Target, trigger factor from Rhodobacterales (the sequence may be one domain of it): MLEGAWTLTRTISHADGAEHRFDGTAVFRWDVSGLIQDEEGVLSATDGRPGLRATRRYLWREDRKTVDILFEDGRPFHSIPLGVDRPEAVHECPPDTYRVAYDFGDPAAWTARWHVSGPRKDYVMKSRYRRAPGASAAG
Starting design, a nanobody numbered sequentially along the chain: QVQLVESGGGLVQPGGRLRLSCAASGFALLSLRYQWYRQSPGTERELVAAILAFEHKTDYGDSVKGRFTISRDNAKTTVYLEMNSLKPEDTATYYCSAYAMQIKYWGRGTQVTVSS

This is the structural model for those sequences.
């Protein structure tokens, strides 16, 4: 179950050697249509200087044996099977290809790895989600 | 360095004009889309205008169509918002935003106040 708050760390490594780091939180909360994934934190270069506030929202919709992940405006992104520890998916947005591998084997600490490639893009994004301490709020 | 730096806000009378600037640097230069958002206290952040980085297509919120123009200086990494016929309801903090690497990132904002 993904609902609740997660500490989120992320690295983004580009083919040209540039690297960026994200540190923040992810909150998964129910809405009338399903689960909303909200991320907020700071995106910075690897030089340790203050970065920029960064956000990301995806919508998760369970449908029988799959989960459909949608962009914040509701457009389809990708789908993964329920009950699989290490699901993978591909999203084609020509000329770019987005490949993701999830690892849900540890329910308190899961990861997502994206490899995005195209004529002007080539990066790997690794995200680590750890259940936040005290995140079980009286809610 | 990653930067989105807004400038050009201020106090202006109704019917006045302002030009906002957003200077982008670092990986913000790889963005697919640049945007202006605004937010008044107690409201949600509202899309004002957007420009696609490589196609120069623009889009506008209904409340600003015909009054605001988003543009980009191709010789520099700057995105502009020309605001004409300003109204008190345009009073807000205006944020520059960019989208890249599946992430939306934000400038710190510049205040626009329209008051007599």
């Amino acid at each position: 179950m993904l609902e609740g708050a997660w500490t989120l760390t992320r690295t983004i490594s580009h083919a040209d050697g540039a690297e960026h780091r994200f540190d923040g939180t992810a909150v998964f909360r129910w809405d009338v249509s399903g689960l909303i994934q909200d991320e907020e934190g700071v995106l910075s270069a690897t030089d340790g200087r203050p970065g920029l506030r960064a956000t990301r929202r995806y919508l998760w919709r369970e449908d029988r044996k799959t989960v459909d992940i949608l962009f914040e405006d509701g457009r389809p992104f990708h789908s993964i099977p329920l009950g699989v520890d290490r699901p993978e998916a591909v999203h084609e947005c020509p000329p770019d290809t987005y490949r993701v591998a999830y690892d849900f084997g540890d329910p308190a600490a899961w990861t997502a790895r994206w490899h995005v490639s195209g004529p002007r893009k080539d990066y790997v994004m690794k995200s680590r989600y750890r259940r936040a301490p005290g995140a079980s709020a009286a809610g | 360095q990653v930067q989105l730096v807004e400038s050009g806000g201020g106090l202006v009378q109704p019917g006045g004009r302002l030009r906002l600037s957003c200077a982008a640097s670092g990986f913000a230069l790889l963005s697919l889309r640049y945007q202006w958002y605004r937010q008044s206290p107690g409201t949600e952040r509202e899309l004002v205008a957007a420009i696609l980085a490589f196609e120069h297509k623009t889009d506008y919120g209904d409340s600003v169509k015909g009054r605001f123009t988003i543009s980009r200086d191709n010789a520099k990494t700057t995105v502009y918002l020309e605001m004409n016929s300003l109204k008190p309801e345009d009073t807000a903090t205006y944020y520059c935003s960019a989208y890249a690497m599946q992430i939306k990132y934000w400038g710190r904002g510049t205040q626009v106040t329209v008051s007599s």

The target site is mostly strand surface. Its greasy and aromatic part includes Ile12, Leu43, Leu52, Ala54, Tyr58, Phe71, Phe77, Tyr98, Trp114 and Tyr123. Around it lie basic residues (Arg10, Arg53, Arg56, Arg120, Lys121) and acidic ones (Asp16, Glu39, Glu72, Asp96).

The starting nanobody reaches this site mainly through CDR3. Its Met101 lies against target Ile12, His14 and Tyr123, Gln102 sits among Tyr58, Tyr98, Trp114 and Met125, and Tyr105 covers Leu43 and Ala54. Lys104 forms a salt bridge with target Glu72 and pairs backbone to backbone with Thr55, while framework Trp106 does the same with Arg53. In CDR1, Phe27 touches His20 and Leu43.

All structures and outcomes here are computed, not measured: they are what a prediction model expects, and real binding may differ. Each design is compared with the incumbent, the best so far, beginning with the starting design.

### Design 1: Phe27 to Leu, Tyr105 to Asn

Two aromatic residues of the binder change together. Phe27, in CDR1, rests on target His20 and Leu43; Tyr105, in CDR3, rests on Leu43 and Ala54. The double mutant is expected to be a far weaker binder, and the incumbent stays. Neither new side chain is placed with confidence, so the contacts cannot explain the drop. A likely factor is the loss of two aromatic surfaces, though the mutations are not separated.

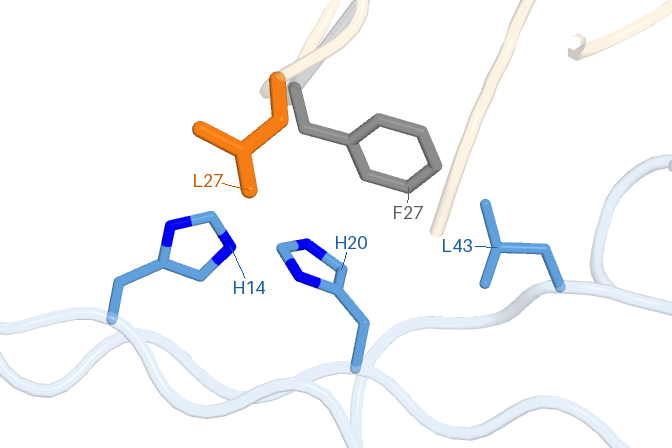
Phe27 to Leu, with the old side chain in gray, the new one in orange and target His14, His20 and Leu43 in blue; the variant is laid onto the earlier design's pose. These views use one predicted model apiece and draw its polar contacts as dashes; the text counts only contacts that most of the models share.

### Design 2: Leu29 to Glu

Leu29, in CDR1, has no steady contact with the target. The Glu mutant is predicted to bind more tightly and becomes the incumbent. Glu29 forms a salt bridge with target Lys121, a pairing of opposite charges that probably accounts for the gain. It comes even though Phe27 loses its modelled contacts with His20 and Leu43.

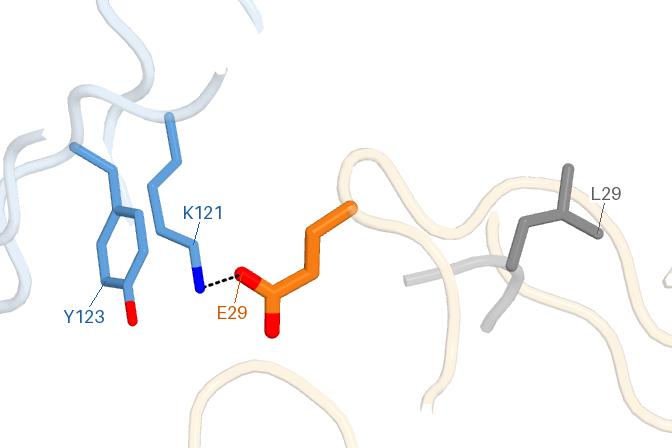
Leu29 to Glu near target Lys121 and Tyr123, with the old binder laid onto the new pose.

### Design 3: Ala28 to Arg, Leu32 to Ile

Both mutations are in CDR1. Ala28 touches target His14, while Leu32 makes no lasting contact. In silico, this pair outperforms the incumbent by a wide margin and replaces it. Arg28 keeps His14, adds Ala18 and forms a salt bridge with Asp16; Ile32 still touches nothing steadily. The new charge pair is the more visible candidate for the gain, but Ile32 was never tested alone.

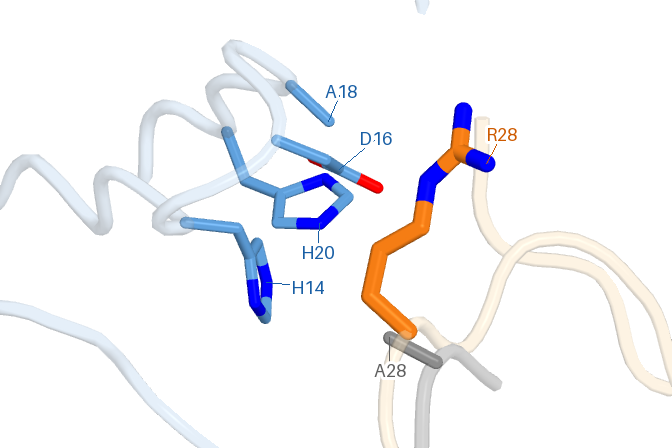
Ala28 to Arg near target His14, Asp16, Ala18 and His20.

### Design 4: Met101 to Glu, Ile103 to Val

In the incumbent's CDR3, Met101 lies against target Ile12, His14, His20 and Tyr123, and Ile103 against Arg10 and Ala54. With both replaced, the nanobody is predicted to bind more weakly, so the incumbent holds. Glu101 pairs with Lys121 and hydrogen-bonds to Tyr123, but Glu29 loses its own salt bridge with Lys121. The new charge seems to replace an existing one while giving up Met101's greasy contacts.

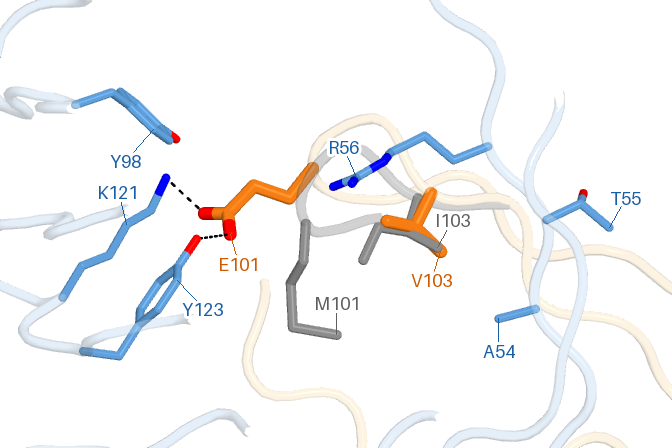
Met101 to Glu and Ile103 to Val near target Ala54, Thr55, Arg56, Tyr98, Lys121 and Tyr123, with the old binder laid onto the new pose.

### Design 5: Ile103 to Val

Here the CDR3 mutation at 103 is made alone, again replacing an Ile that touches target Arg10 and Ala54. Predicted binding is essentially unchanged, and the incumbent is kept. Val103 gives up Arg10 but meets Ala54, Thr55 and Arg56. The two side chains are similar in size and greasiness, which fits the result. It also makes Met101 to Glu the likelier source of the loss in Design 4.

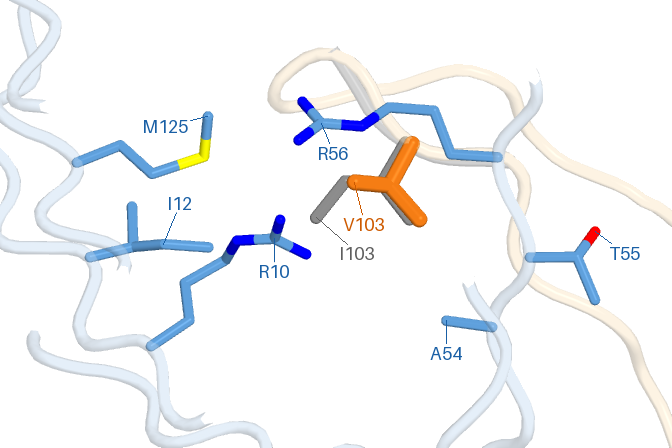
Ile103 to Val near target Arg10, Ile12, Ala54, Thr55, Arg56 and Met125.

### Design 6: Arg28 to Thr, Leu30 to Tyr

Arg28 holds target Asp16 by a salt bridge and touches His14 and Ala18. Its CDR1 neighbor Leu30 lies on Arg120 and pairs with it backbone to backbone. The double mutant underperforms the incumbent in silico and is not carried forward. Thr28 has no steady contact, and Tyr30 keeps only the side-chain contact with Arg120. Thr is probably too short and neutral to replace Arg28, although Tyr30 may contribute to the loss.

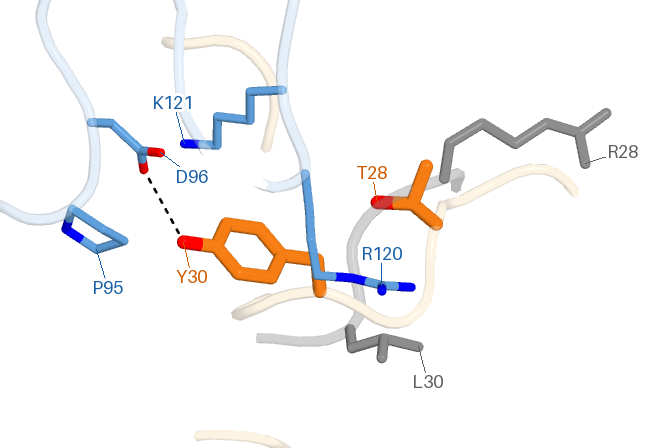
Arg28 to Thr and Leu30 to Tyr near target Pro95, Asp96, Arg120 and Lys121, with the old binder laid onto the new pose.

### Design 7: Met101 to Asn, Gln102 to Met

Met101 covers target Ile12, His14, His20 and Tyr123. Beside it in CDR3, Gln102 touches Tyr98, Trp114, Tyr123 and Met125 and hydrogen-bonds to Tyr123. This pair is expected to be a weaker binder than the incumbent, which remains. Asn101 retains only Ile12 and Tyr123; Met102 gains Phe77 but loses the hydrogen bond. Asn is smaller and more polar than Met, a plausible handicap on this greasy patch, but the two effects cannot be separated.

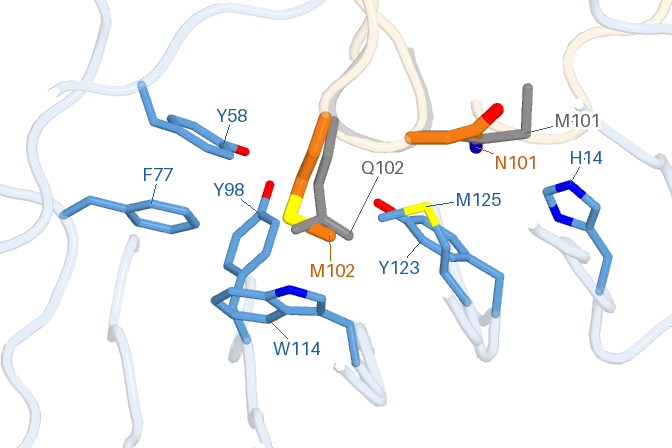
Met101 to Asn and Gln102 to Met near target His14, Tyr58, Phe77, Tyr98, Trp114, Tyr123 and Met125.

### Design 8: Phe54 to Leu, Gln102 to Gly

Phe54, in CDR2, lies on target Arg120, and Gln102 occupies the aromatic pocket described above. The change is predicted to weaken binding greatly, leaving the incumbent in place. Leu54 still touches Arg120, whereas Gly102 makes only slight contact with Arg56, Tyr58 and Tyr123. Since Gly has no side chain to fill the pocket, position 102 is the stronger suspect, though not an isolated one.

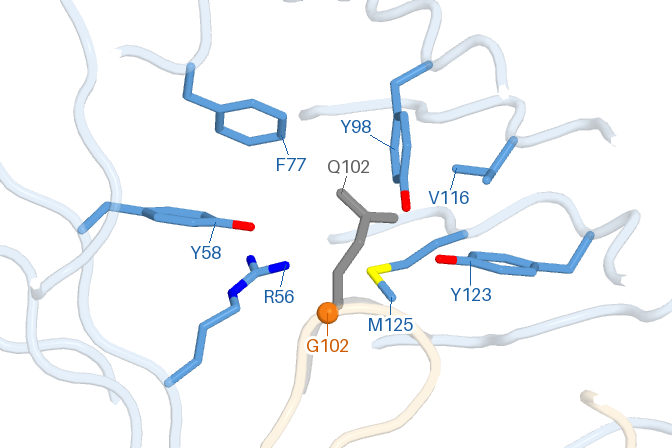
Gln102 to Gly near target Arg56, Tyr58, Phe77, Tyr98, Val116, Tyr123 and Met125.

### Design 9: Arg28 to Lys, Glu29 to Phe

Both CDR1 residues hold salt bridges in the incumbent: Arg28 with target Asp16, Glu29 with Lys121. The double mutant is expected to be a far weaker binder, so neither mutation is kept. Lys28 preserves the link to Asp16. Phe29 touches His14, Lys121 and Tyr123 but cannot pair with the lysine's charge, which may be the main cost.

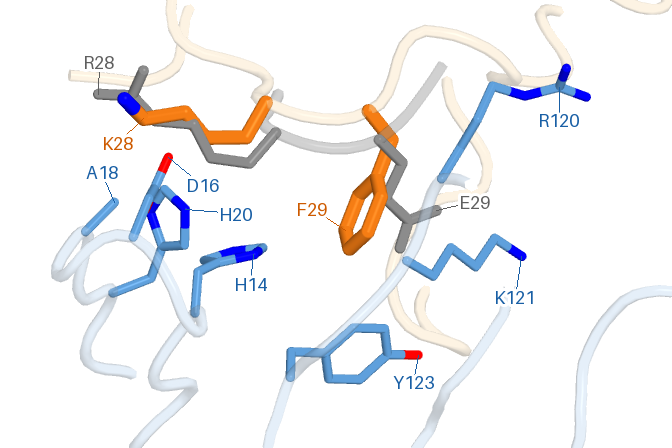
Arg28 to Lys and Glu29 to Phe near target His14, Asp16, Ala18, His20, Arg120, Lys121 and Tyr123.

### Design 10: Gly26 to Tyr, Ile103 to Pro

Gly26, at the start of CDR1, only grazes target His20; Ile103 touches Arg10 and Ala54. Modelled binding falls sharply, and the incumbent stands. Neither new residue has a confident position, so contacts offer no explanation. Pro restricts the backbone and Tyr is far bulkier than Gly; either could disturb its loop.

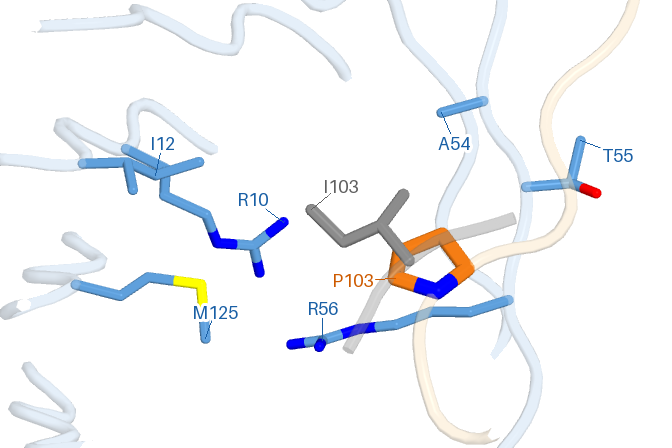
Ile103 to Pro near target Arg10, Ile12, Ala54, Thr55, Arg56 and Met125.

### Design 11: Arg28 to Lys, Leu30 to Gln

Arg28 again starts with its salt bridge to target Asp16 and its contacts with His14 and Ala18, and Leu30 with its side-chain and backbone contacts to Arg120. The prediction barely distinguishes this design from the incumbent, which is retained. Lys28 still touches His14 and Ala18 but no longer pairs with Asp16; Gln30 still lies on Arg120 without the backbone bond. The contacts lost appear to matter little here.

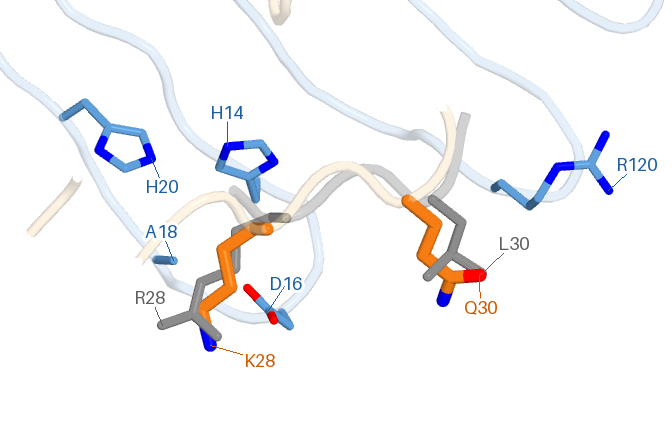
Arg28 to Lys and Leu30 to Gln near target His14, Asp16, Ala18, His20 and Arg120.

### Design 12: Glu29 to Arg, Tyr105 to Asn

Glu29 pairs with target Lys121, and Tyr105 covers Leu43, Leu52 and Ala54. Replacing both is predicted to weaken binding severely, and the incumbent is unchanged. Neither new side chain is confidently placed. Arg29 would bring positive charge toward a lysine, and Asn105 would put a small polar group where an aromatic ring met greasy residues; the shares are unknown.

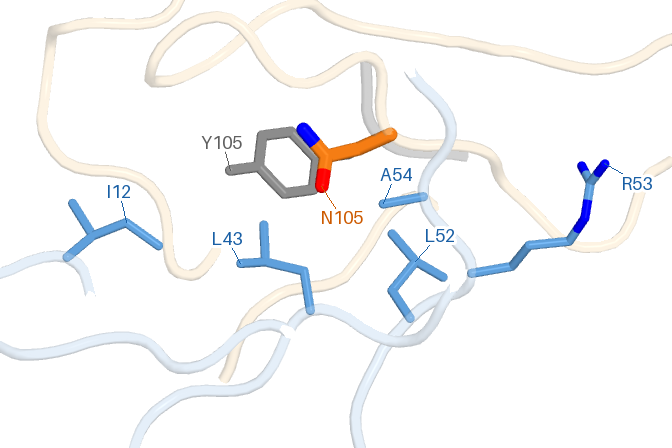
Tyr105 to Asn near target Ile12, Leu43, Leu52, Arg53 and Ala54.

### Design 13: Ser31 to Asp, Ile103 to Asn

Ser31, in CDR1, touches target Arg120, and Ile103 touches Arg10 and Ala54. Together the mutations are predicted to tighten binding, and this design becomes the incumbent. Asp31 forms salt bridges with Arg120 and Lys121, despite lying near the like-charged Asp96. Asn103 now touches Arg56. The added acid beside two basic residues is a reasonable explanation, but the pair does not isolate it.

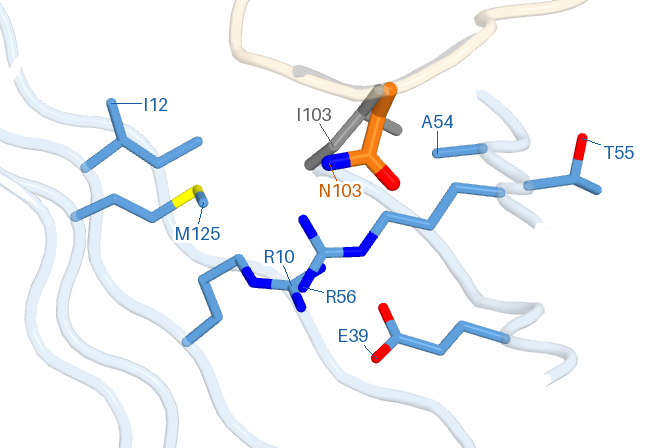
Ile103 to Asn near target Arg10, Ile12, Glu39, Ala54, Thr55, Arg56 and Met125.

### Design 14: Tyr99 to Arg, Tyr105 to His

Two CDR3 tyrosines change. Tyr99 has only light contact with target Tyr58 and Phe71, while Tyr105 covers Leu43, Leu52 and Ala54. The result is expected to be a far weaker binder, and the incumbent remains. Arg99 grazes Phe71 alone; His105 keeps the two leucines but loses Ala54. His is more polar than Tyr and may suit this greasy patch less well, though Arg99 could share the blame.

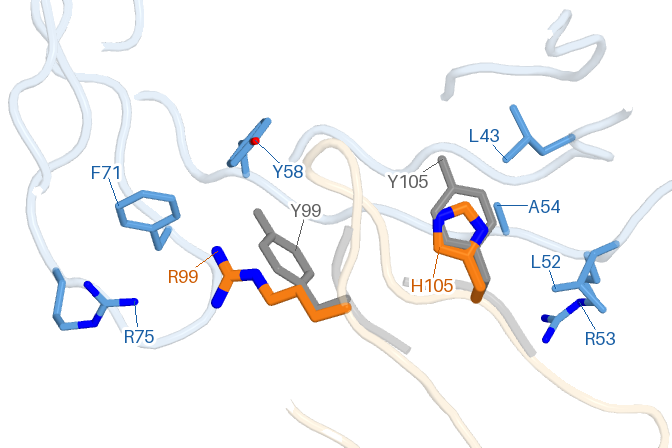
Tyr99 to Arg and Tyr105 to His near target Leu43, Leu52, Arg53, Ala54, Tyr58, Phe71 and Arg75.

### Design 15: Arg28 to Lys, Leu30 to Thr

The starting contacts are those of Arg28 with target His14, Asp16 and Ala18, and of Leu30 with Arg120. Predicted strength stays about level, so the incumbent is retained. Lys28 keeps all three contacts, including the salt bridge, and Thr30 still touches Arg120 without the backbone bond. Preserving the positive charge at 28 probably helps make the exchange neutral.

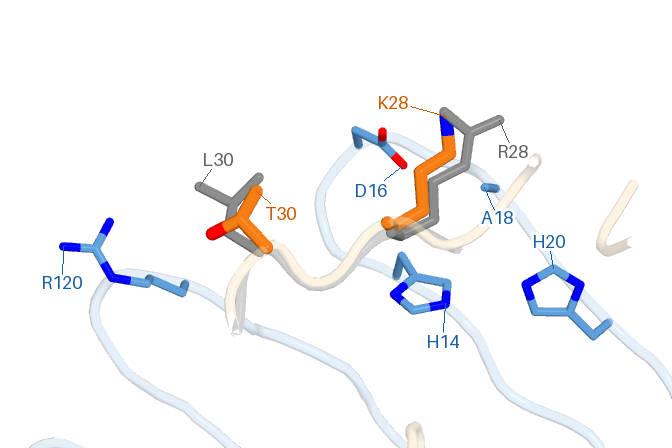
Arg28 to Lys and Leu30 to Thr near target His14, Asp16, Ala18, His20 and Arg120.

### Design 16: Asn103 to Leu

Asn103, in CDR3, touches target Arg56. With Leu instead, the design is predicted to bind about as well as the incumbent, which keeps its place. Leu103 reaches Arg10, Phe22, Ala54 and Arg56, yet this wider contact brings no clear predicted benefit. The contacts alone do not explain why.

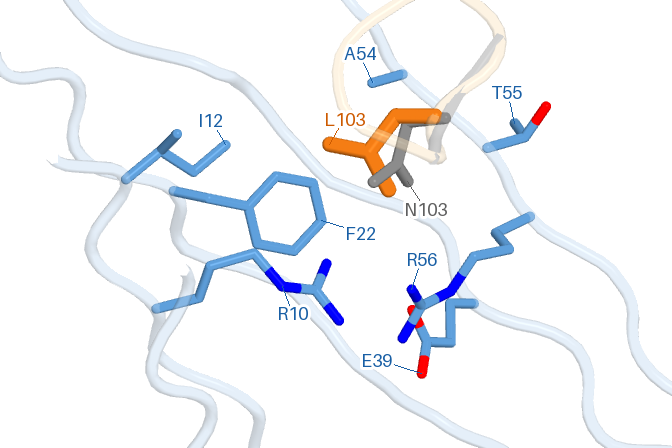
Asn103 to Leu near target Arg10, Ile12, Phe22, Glu39, Ala54, Thr55 and Arg56.

### Design 17: Asp31 to Leu

Asp31 holds salt bridges with target Arg120 and Lys121 and lies near Asp96. The Leu mutant underperforms the incumbent by a large margin in silico and is not adopted. Leu31 still touches Arg120, but both salt bridges are gone. A greasy side chain probably suits this charged surface poorly.

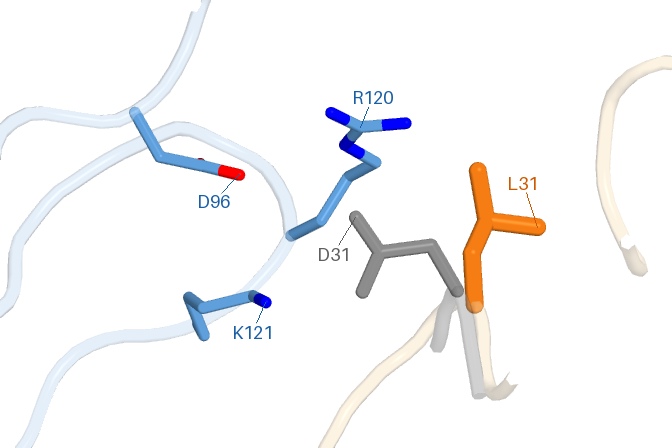
Asp31 to Leu near target Asp96, Arg120 and Lys121.

### Design 18: Gly26 to Asn, Asp31 to Gly

Gly26 grazes target His20, and Asp31 makes the salt bridges just described. Predicted binding is much the same as the incumbent's, which is kept. Neither Asn26 nor Gly31 has steady contact. Losing the Asp31 salt bridges therefore does not by itself explain the large drop with Leu31, unless Asn26 compensates here in a way the contacts do not show.

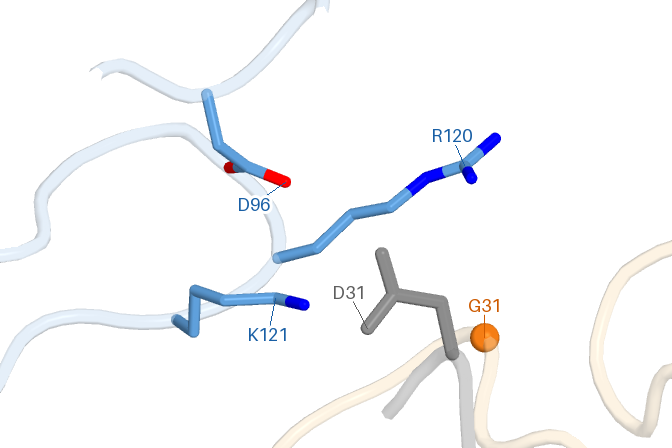
Asp31 to Gly near target Asp96, Arg120 and Lys121.

### The overall best

Design 13 remains the overall best and is predicted to bind far more tightly than the starting nanobody. It carries Arg28, Glu29, Asp31, Ile32 and Asn103: QVQLVESGGGLVQPGGRLRLSCAASGFRELDIRYQWYRQSPGTERELVAAILAFEHKTDYGDSVKGRFTISRDNAKTTVYLEMNSLKPEDTATYYCSAYAMQNKYWGRGTQVTVSS

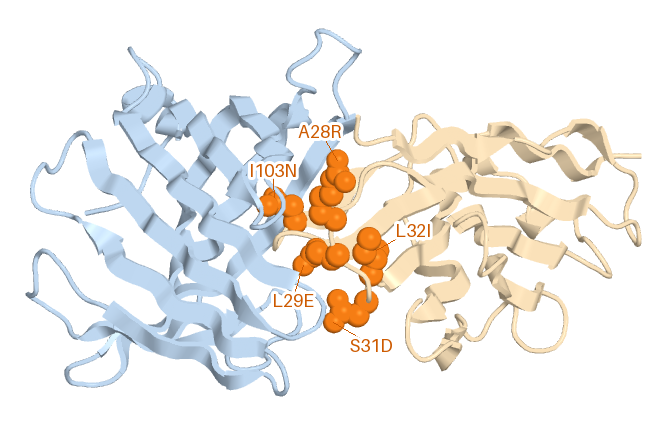
The whole final complex, with the target in pale blue, the binder in pale orange and the side chains that differ from the start as orange spheres.

### What this target wants from a binder

The predictions favor a CDR1 whose charges complement the target's. Position 29 wants an acid facing Lys121: Glu helped on its own, while Phe and Arg each appeared in much weaker pairs. Position 28 favors a long, positive side chain near Asp16; Lys replaced Arg without clear loss in two pairs, even when one lost the modelled salt bridge. At 31, Asp is favored beside Arg120 and Lys121, but Gly seemed tolerable in a pair. Leu is the residue to avoid there.

In CDR3, the predictions favor Met at 101, against Ile12 and its neighbors, and Gln at 102, among the aromatic residues. They also favor Tyr at 105, over Leu43, Leu52 and Ala54. Every replacement at these three positions came with a weaker prediction, but always alongside another mutation, so the individual costs remain uncertain. Position 103 is more forgiving: Ile and Val scored alike, as did Asn and Leu, while Pro appeared only in a much weaker pair. Position 30 accepts Gln or Thr in pairs with Lys28. Lys104 and Trp106 keep their contacts throughout the design lineage but were never varied, so their importance is untested.